# Substitutions in a minibinder modelled against shikimate kinase

The starting design was a three-helix, 68-residue minibinder set against shikimate kinase from Actinomycetes. All structures were computed, so every effect on binding described here is a prediction and not a measurement.

Target sequence: MVSRSGEERAAQVAGDEGARGRSGVRPSATEGMSGEERAAQVAGDEGARGRSGVRPSATEGMSGEERGDGGARPRVVLIGPPGAGKSTVGRLLAERWGLDLVDTDAEVESATGRTISDIFVEDGEPAFRALEVEAVRAAVRRPGVLALGGGAPMQEPVQELIADLPVVLLEVGIADASPRIGFDRSRPLLSVNPRAQWSRLMEQRRPTYARLADVVVDTSGRSADDVATAVAAALEDGAP

Starting binder sequence: MKFTEEEIKEMGKELIKLYSEFYGSEADEGYAYFKMSLPFLEELLKKAKSPEEFIEEVKELLEKAKKQ

Co-folded model of the target and the binder:
Amino acid sequence: MVSRSGEERAAQVAGDEGARGRSGVRPSATEGMSGEERAAQVAGDEGARGRSGVRPSATEGMSGEERGDGGARPRVVLIGPPGAGKSTVGRLLAERWGLDLVDTDAEVESATGRTISDIFVEDGEPAFRALEVEAVRAAVRRPGVLALGGGAPMQEPVQELIADLPVVLLEVGIADASPRIGFDRSRPLLSVNPRAQWSRLMEQRRPTYARLADVVVDTSGRSADDVATAVAAALEDGAP
Amino acid sequence: MKFTEEEIKEMGKELIKLYSEFYGSEADEGYAYFKMSLPFLEELLKKAKSPEEFIEEVKELLEKAKKQ
């Protein structure tokens, strides 16, 4: 039952309004962090430190300067469905801002020495979800661009951890995300139908994505660079 | 008991990988699609004569779905 194609469109429309709804997206980070000042704070105490060649010279006193010790927090949290380009857009934003991309799936793999698939199969989904919460807990205390796995925002502890951070939903319509399905085996109806599965997954998740997002950026028909520019601009909204 | 516990685990890992690759998604989202397909995959597994046959059948289904 993909009765929610209209809901996917509605989510995109609500996304435009939702993008403006969090008024808390002050360009404070942008304003108080003009290109150079920002790079210096990034080079402060945490993961963005020194990454982009930003000098550690004034480094340590700098990390808490404008942002208190909040220089240890992500500049943005990216959420969204498969096909929205979270990792690609996140990498572009990180590069643009001289920050690190923090990928929570990679953090879990690094911390355990195991792939996500191994954890799911050998230990089960609850075990993975617990590790995922801890990866987010660690990541929200570091500067960077934080890209969440698609299921992470469904966990209440994750929602609490990112509640005070700038959350951007990268949204995409089914037409741009979904391969079309043609199933001639006749036995399985919709159980391996990728378009139906994508739509069903999004129907389950979209209300949560919409509630969490401070900003929504539609990625349909846009290059990753255009999307990254739109995200950066939205986070600067309300500057003057 | 048609397959060993180890064979079942290896098939599971391969399936999560296939779904991740097919949807162009990370393993977390690949797992979600895999989980949504479990009832069908379990029925397909009952008919398979080997792990290799099962994986190949799933690959064919995904490839067919891709073509439209």

The binder's first helix lay along target Ser117 to Glu122, where binder Lys13 formed salt bridges with Asp118 and Glu122. Its second helix ran from target Ile116 and Phe120, past the loops holding Pro82 and Gly150, to Gln197, Trp198 and Leu201. A script chose the substitutions, all in the binder, and each mutant was compared with the best design so far, called the working design.

## 1. Phe22Tyr/Glu29Gln/Gln68Tyr

Phe22 rested on target Pro194, and Gln68 grazed Gly182. Glu29 contacted target Pro82, paired with Lys86 and hydrogen-bonded to the Gly150 backbone. With the three substitutions present, predicted binding appeared essentially unaffected. The mutant could not be placed reliably, leaving its contacts unknown, and it was not kept.

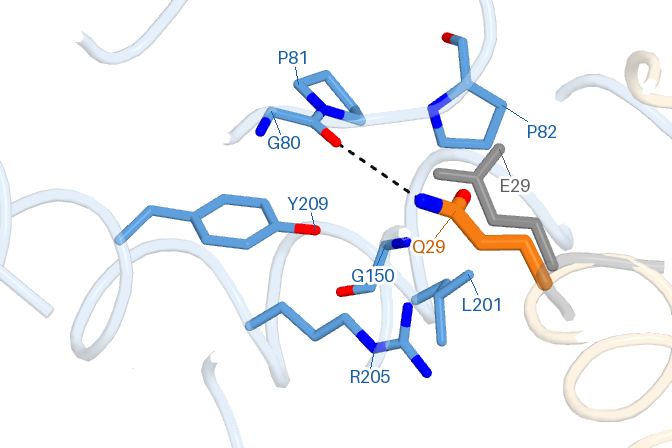
Glu29Gln near target Pro82, Gly150 and Arg205, with the old side chain in gray, the new one in orange and target residues in blue. Dashes in these pictures mark polar contacts in a single prediction; the discussion ignores those that don't recur across predictions.

## 2. Tyr23Leu

Tyr23, in helix 1, lay against target Pro194 and hydrogen-bonded to Gln197. The model suggested that leucine here would leave binding much as it was. In a shifted pose, Leu23 met target Trp198, binder Leu62 reached Pro194, and binder Glu29 paired with Arg205. These gains may have offset the lost hydrogen bond. Tyr23 stayed.

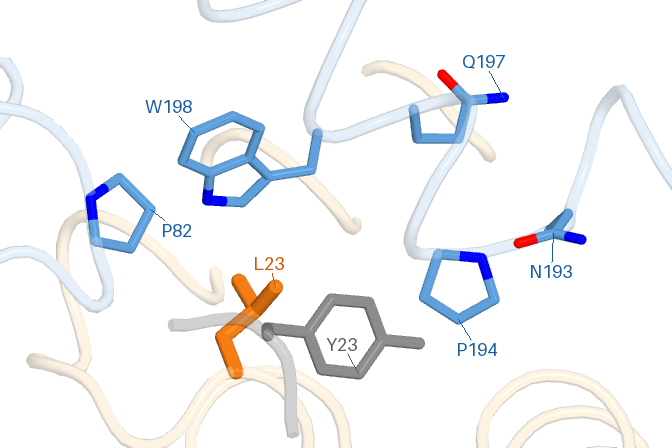
Tyr23Leu with target Pro194, Gln197 and Trp198.

## 3. Phe40Trp

Phe40, in helix 2, contacted the target loop at Ser191 and Val192. The mutant's computed affinity roughly matched that of the working design. The larger ring lay on target Leu190 instead, and the shifted binder lost the contact between its Met36 and target Leu201. The extra bulk seemingly just exchanged contacts, and it was not adopted.

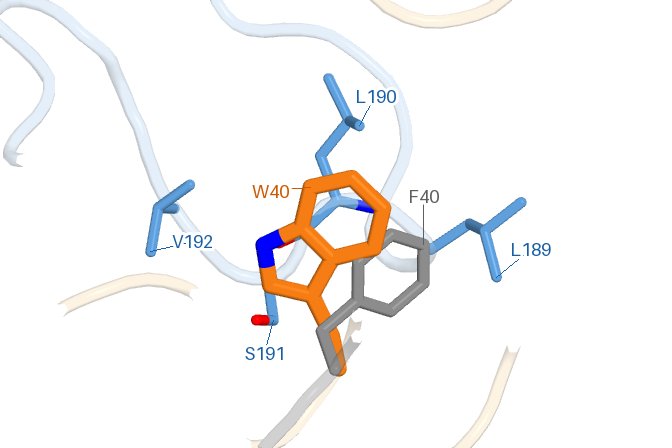
Phe40Trp beside target Leu189 to Val192, with the old binder laid onto the new pose.

## 4. Tyr31Arg/Lys64Arg

Tyr31, in helix 2, sat against target Phe120 and Glu125, while Lys64, in helix 3, had no lasting partner. Introducing the two arginines brought a decline in predicted binding, and both were discarded. No dependable pose emerged. Losing an aromatic ring beside target Phe120 was a plausible cause, although the substitutions were not tested separately.

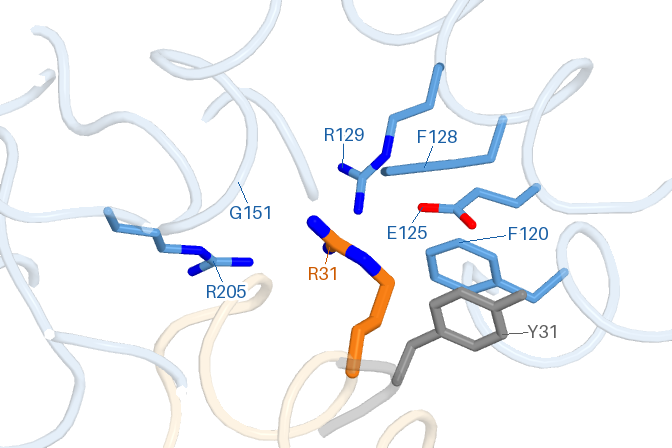
Tyr31Arg near target Phe120, Glu125 and Arg129, with the mutant laid onto the earlier design's pose.

## 5. Phe40Met/Lys66Ala

Phe40 contacted target Ser191 and Val192, and Lys66, in helix 3, only brushed Arg180. The mutant's modelled affinity was higher, and it became the working design. Met40 spanned target Leu190 and Val192, and Ala66 settled against Arg180. Binder Asp28 gained a salt bridge to target Arg205 and no longer lay close to Asp105. Flexible methionine may have fitted the nonpolar loop residues better than either ring, or removing a positive charge near Arg180 may have helped.

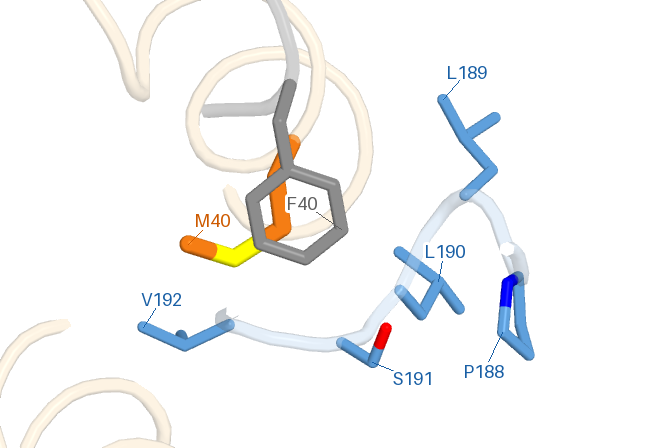
Phe40Met with the target loop from Pro188 to Val192.

## 6. Lys9Asn/Ile16Tyr/Glu43Asp

In helix 1, Lys9 leaned on target Val121 and Ile16 on Ser117. Glu43, in helix 2, made marginal contact with target Leu190. In the presence of these substitutions, predicted binding appeared greatly diminished, and none was retained. The pose was too uncertain to show why. Asparagine may have offered Val121 too little nonpolar surface, or tyrosine may have crowded the target helix.

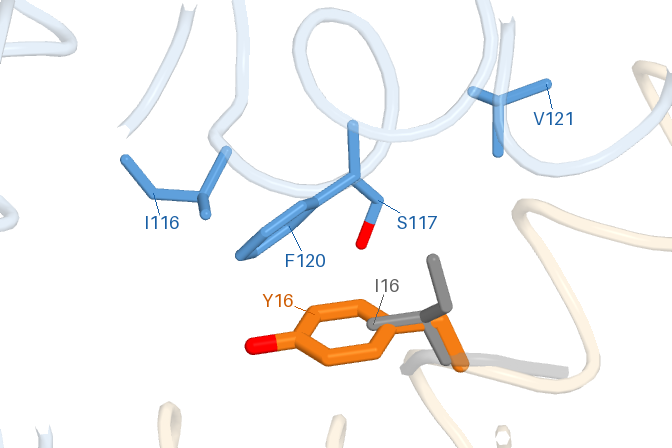
Ile16Tyr near target Ser117, Phe120 and Val121, with the mutant laid onto the earlier design's pose.

## 7. Leu38Val

Leu38, in helix 2, had no consistent contact with the target. If it were replaced by valine, the model indicated, binding would probably be compromised. Val38 touched target Met33, but the pose moved. Binder Asp28 lost its bridge to target Arg205 and again approached Asp105, while binder Ser25 left Pro82. Valine favors helices less than leucine does and may have disturbed how helix 2 sat. Leu38 was kept.

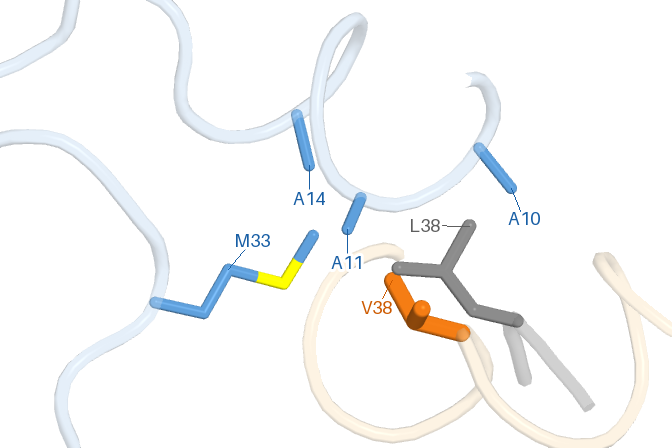
Leu38Val with target Ala10, Ala11, Ala14 and Met33.

## 8. Phe22Tyr

Phe22, in helix 1, now contacted both Arg180 and Pro194 of the target. With tyrosine there, computed affinity decreased relative to the working design, which was retained. Tyr22 found no stable partner, and in the altered pose binder Asp28 again traded target Arg205 for proximity to Asp105. The added hydroxyl may have been hard to accommodate in this arrangement. The same substitution had shown no net cost in mutant 1, but with two companions and on a different background.

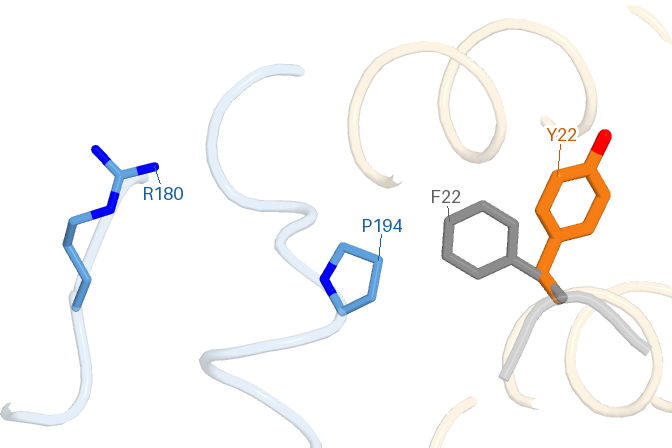
Phe22Tyr with target Arg180 and Pro194.

## 9. Asp28Ser

Asp28, near the start of helix 2, formed salt bridges with target Arg129 and Arg205 and a hydrogen bond to the Gly151 backbone, but lay near Glu132. Introducing serine gave an improvement in predicted binding, and the substitution was carried forward.

Ser28 hydrogen-bonded to target Asp105 through both side chain and backbone, and touched Phe128. As the pose adjusted, binder Glu29 engaged target Gly150 and Gly151, and binder Glu26 was no longer close to Asp103 and Asp105. A small, neutral hydrogen-bond donor apparently suited this acid-lined site better than a carboxylate, even at the cost of two salt bridges.

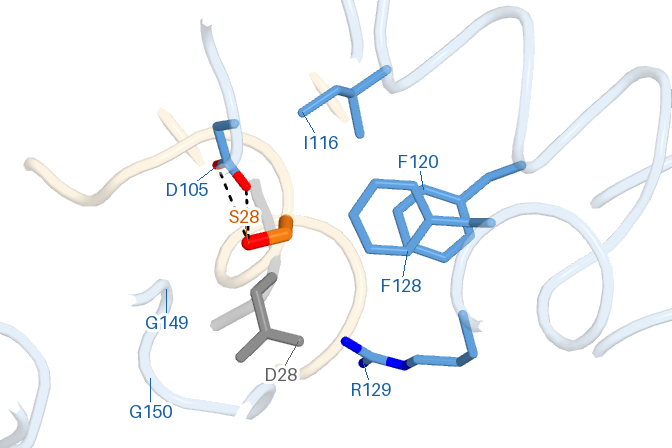
Asp28Ser with target Asp105, Phe128 and Arg129.

## 10. Ala27Glu

Ala27, in helix 2, touched target Ile116 and hydrogen-bonded through its backbone to Asp105. The mutant's modelled affinity seemed higher, making it the new working design. Glu27 kept both contacts and added a hydrogen bond to the backbone of target Ser117. With a shift in pose, binder Ser28 also reached target Phe120. A carboxylate can accept hydrogen bonds from exposed backbone amides, which probably outweighed its closeness to target Glu109.

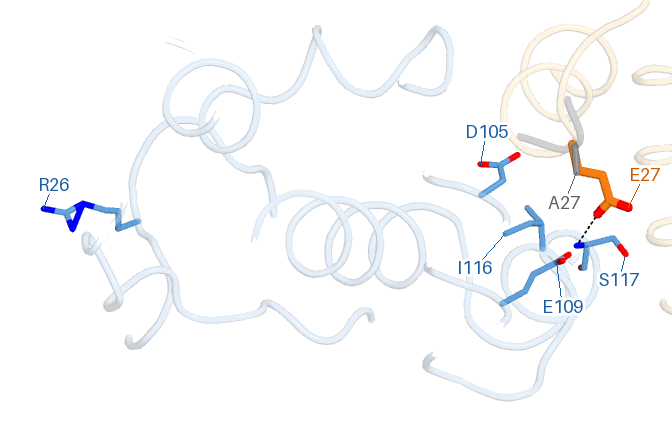
Ala27Glu with target Asp105, Glu109, Ile116 and Ser117.

## 11. Ser25Ile/Tyr33Phe

Ser25, in the loop before helix 2, touched target Pro82. Tyr33 lay among target Pro82, Gln197, Trp198 and Leu201. With both substitutions present, predicted binding appeared enhanced, and both were adopted. Ile25 remained on Pro82, and Phe33 kept Gln197 and Trp198. The pose shifted, bringing binder Lys17 and Glu27 into new contacts with target Ser117, while binder Tyr23 lost its bond to Gln197. More hydrophobic side chains may have suited the proline and tryptophan surfaces, but neither substitution was isolated.

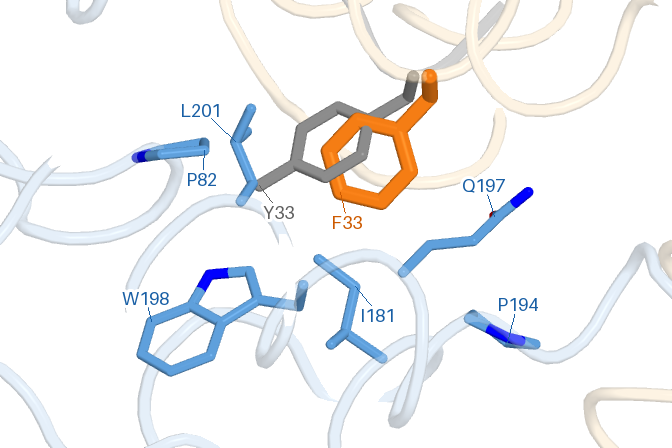
Tyr33Phe with target Pro82, Gln197, Trp198 and Leu201.

## 12. Glu26Ala/Ser37Asn

Glu26, in the same binder loop, paired with target Lys86 and bonded to the Gly150 backbone. Ser37, in helix 2, hydrogen-bonded to target Gln197. According to the model, making both substitutions would probably leave binding little changed. Asn37 preserved the Gln197 bond, whereas Ala26 merely skimmed target Asp105. New contacts from binder Phe34 and Leu38 to target Val13 and Ala10 may have balanced the lost polar bonds. The pair was set aside.

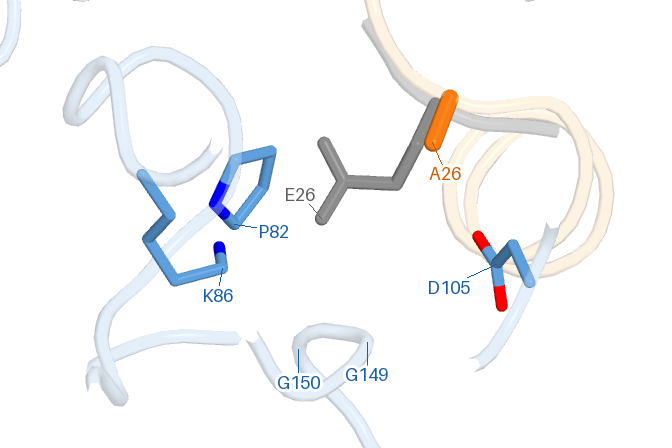
Glu26Ala with target Lys86, Asp105 and Gly150.

## 13. Lys46Glu

Lys46, late in helix 2, had no regular partner on the target. The mutant's computed affinity was about level with that of the working design. Glu46 was equally unengaged, which likely explained why reversing the charge mattered so little. Lys46 remained.

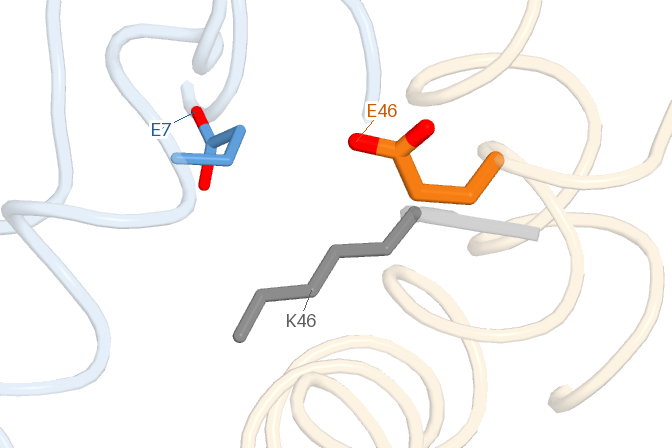
Lys46Glu with target Glu7.

## 14. Glu42Leu/Lys64Met

Glu42, in helix 2, glanced off target Glu7, and Lys64 lay near the like charge of target Arg187. Introducing both substitutions produced no clear shift in predicted binding. Leu42 made no persistent contact, while Met64 met target Leu189. Removing these peripheral charges apparently offered little, and the working design stood.

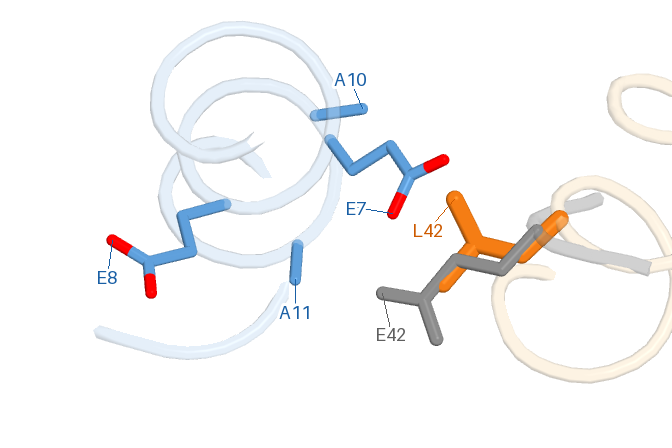
Glu42Leu with target Glu7, Glu8, Ala10 and Ala11.

## 15. Glu21Ala/Tyr31Phe/Phe33Ala

Glu21, in helix 1, lightly touched target Arg180. Tyr31 rested on target Phe120 and Glu125, and Phe33 on Gln197 and Trp198. The mutant's modelled affinity seemed far lower, and it was dropped. Phe31 kept both of its partners, but Ala21 had none and Ala33 scarcely reached Trp198. In the shifted pose, binder Phe22 and Tyr23 also lost their hold on target Arg180 and Ser178. Removal of the ring at position 33 was the likeliest cause, though it was not tested alone.

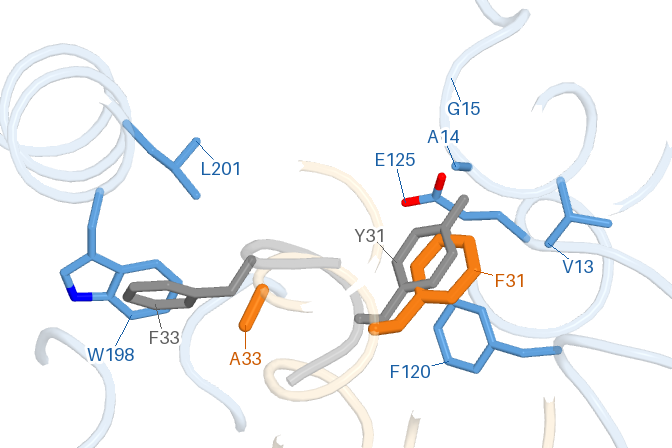
Tyr31Phe and Phe33Ala with target Phe120, Glu125, Trp198 and Leu201.

## 16. Gly12Ala/Phe22Val/Glu26Ala

Gly12, in helix 1, only just reached target Val121. Phe22 lay against target Arg180 and bonded to it through its own backbone, while Glu26 engaged target Lys86 and Gly150. In the presence of these substitutions, predicted binding appeared enhanced, and all three were kept.

Ala12 now rested on Val121, Val22 had no steady partner, and Ala26 grazed target Asp105. The pose shifted, so that binder Phe33 reached target Pro82 and binder Glu27 bonded to the Ile116 backbone. The methyl group of Ala12 may have filled a gap and stabilized helix 1, but its contribution was not separated from the others.

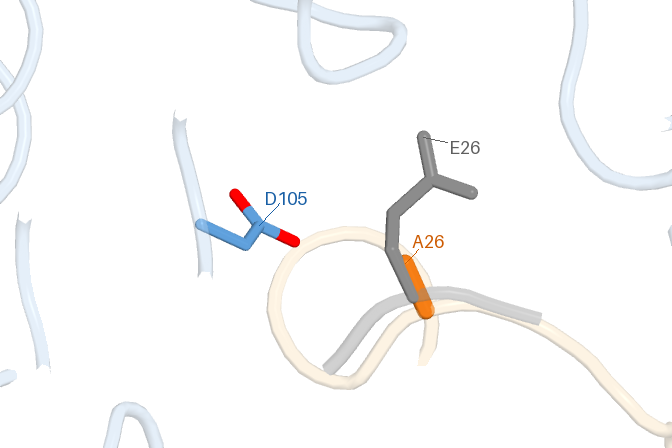
Glu26Ala beside target Asp105, with the old binder laid onto the new pose.

## The final design and what the target favors

Mutant 16 was the best overall, with a confidently modelled interface and much stronger predicted binding than the starting design. It carried Gly12Ala/Phe22Val/Ser25Ile/Glu26Ala/Ala27Glu/Asp28Ser/Tyr33Phe/Phe40Met/Lys66Ala.

Final binder sequence: MKFTEEEIKEMAKELIKLYSEVYGIAESEGYAFFKMSLPMLEELLKKAKSPEEFIEEVKELLEKAAKQ

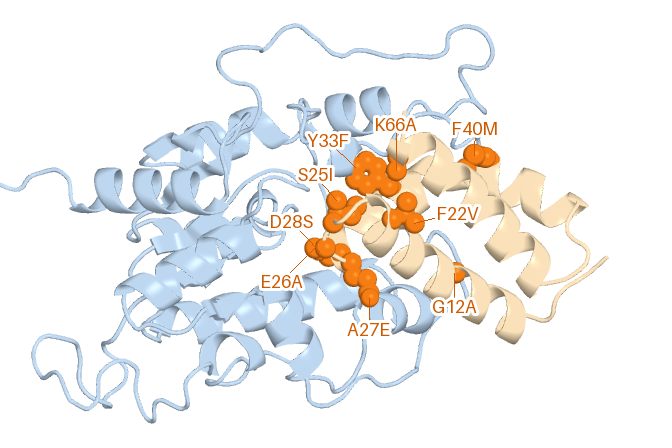
The final complex, with the target in pale blue, the binder in pale orange and side chains that differ from the start as orange spheres.

The predictions favored an interface centered on the start of binder helix 2, with the clearest evidence from the single substitutions at 27 and 28. They favored glutamate at 27, accepting hydrogen bonds from the backbone of target Ile116 and Ser117, and a small, neutral donor at 28, facing target Asp105. Alongside them, binder Glu29 bonded to target Gly150, Gly151 and Arg205.

Mutants with several substitutions suggested a preference for aromatic rings at binder 31, against target Phe120, and at 33, against Trp198, with nonpolar Ile25 on target Pro82. In helix 1, the favored arrangement placed Ala12 and Ile16 against target Val121 and Ser117, with binder Lys9 and Lys13 serving target Glu122 and Asp118. Binder Lys35 paired with target Glu125.

The predictions argued against aspartate at binder 28, valine at 38 and, at least on its own, tyrosine at 22. Less directly, they disfavored removing the rings at 31 or 33, or combining asparagine at 9 with tyrosine at 16. Changing peripheral charges at 42, 46 and 64 offered no predicted gain.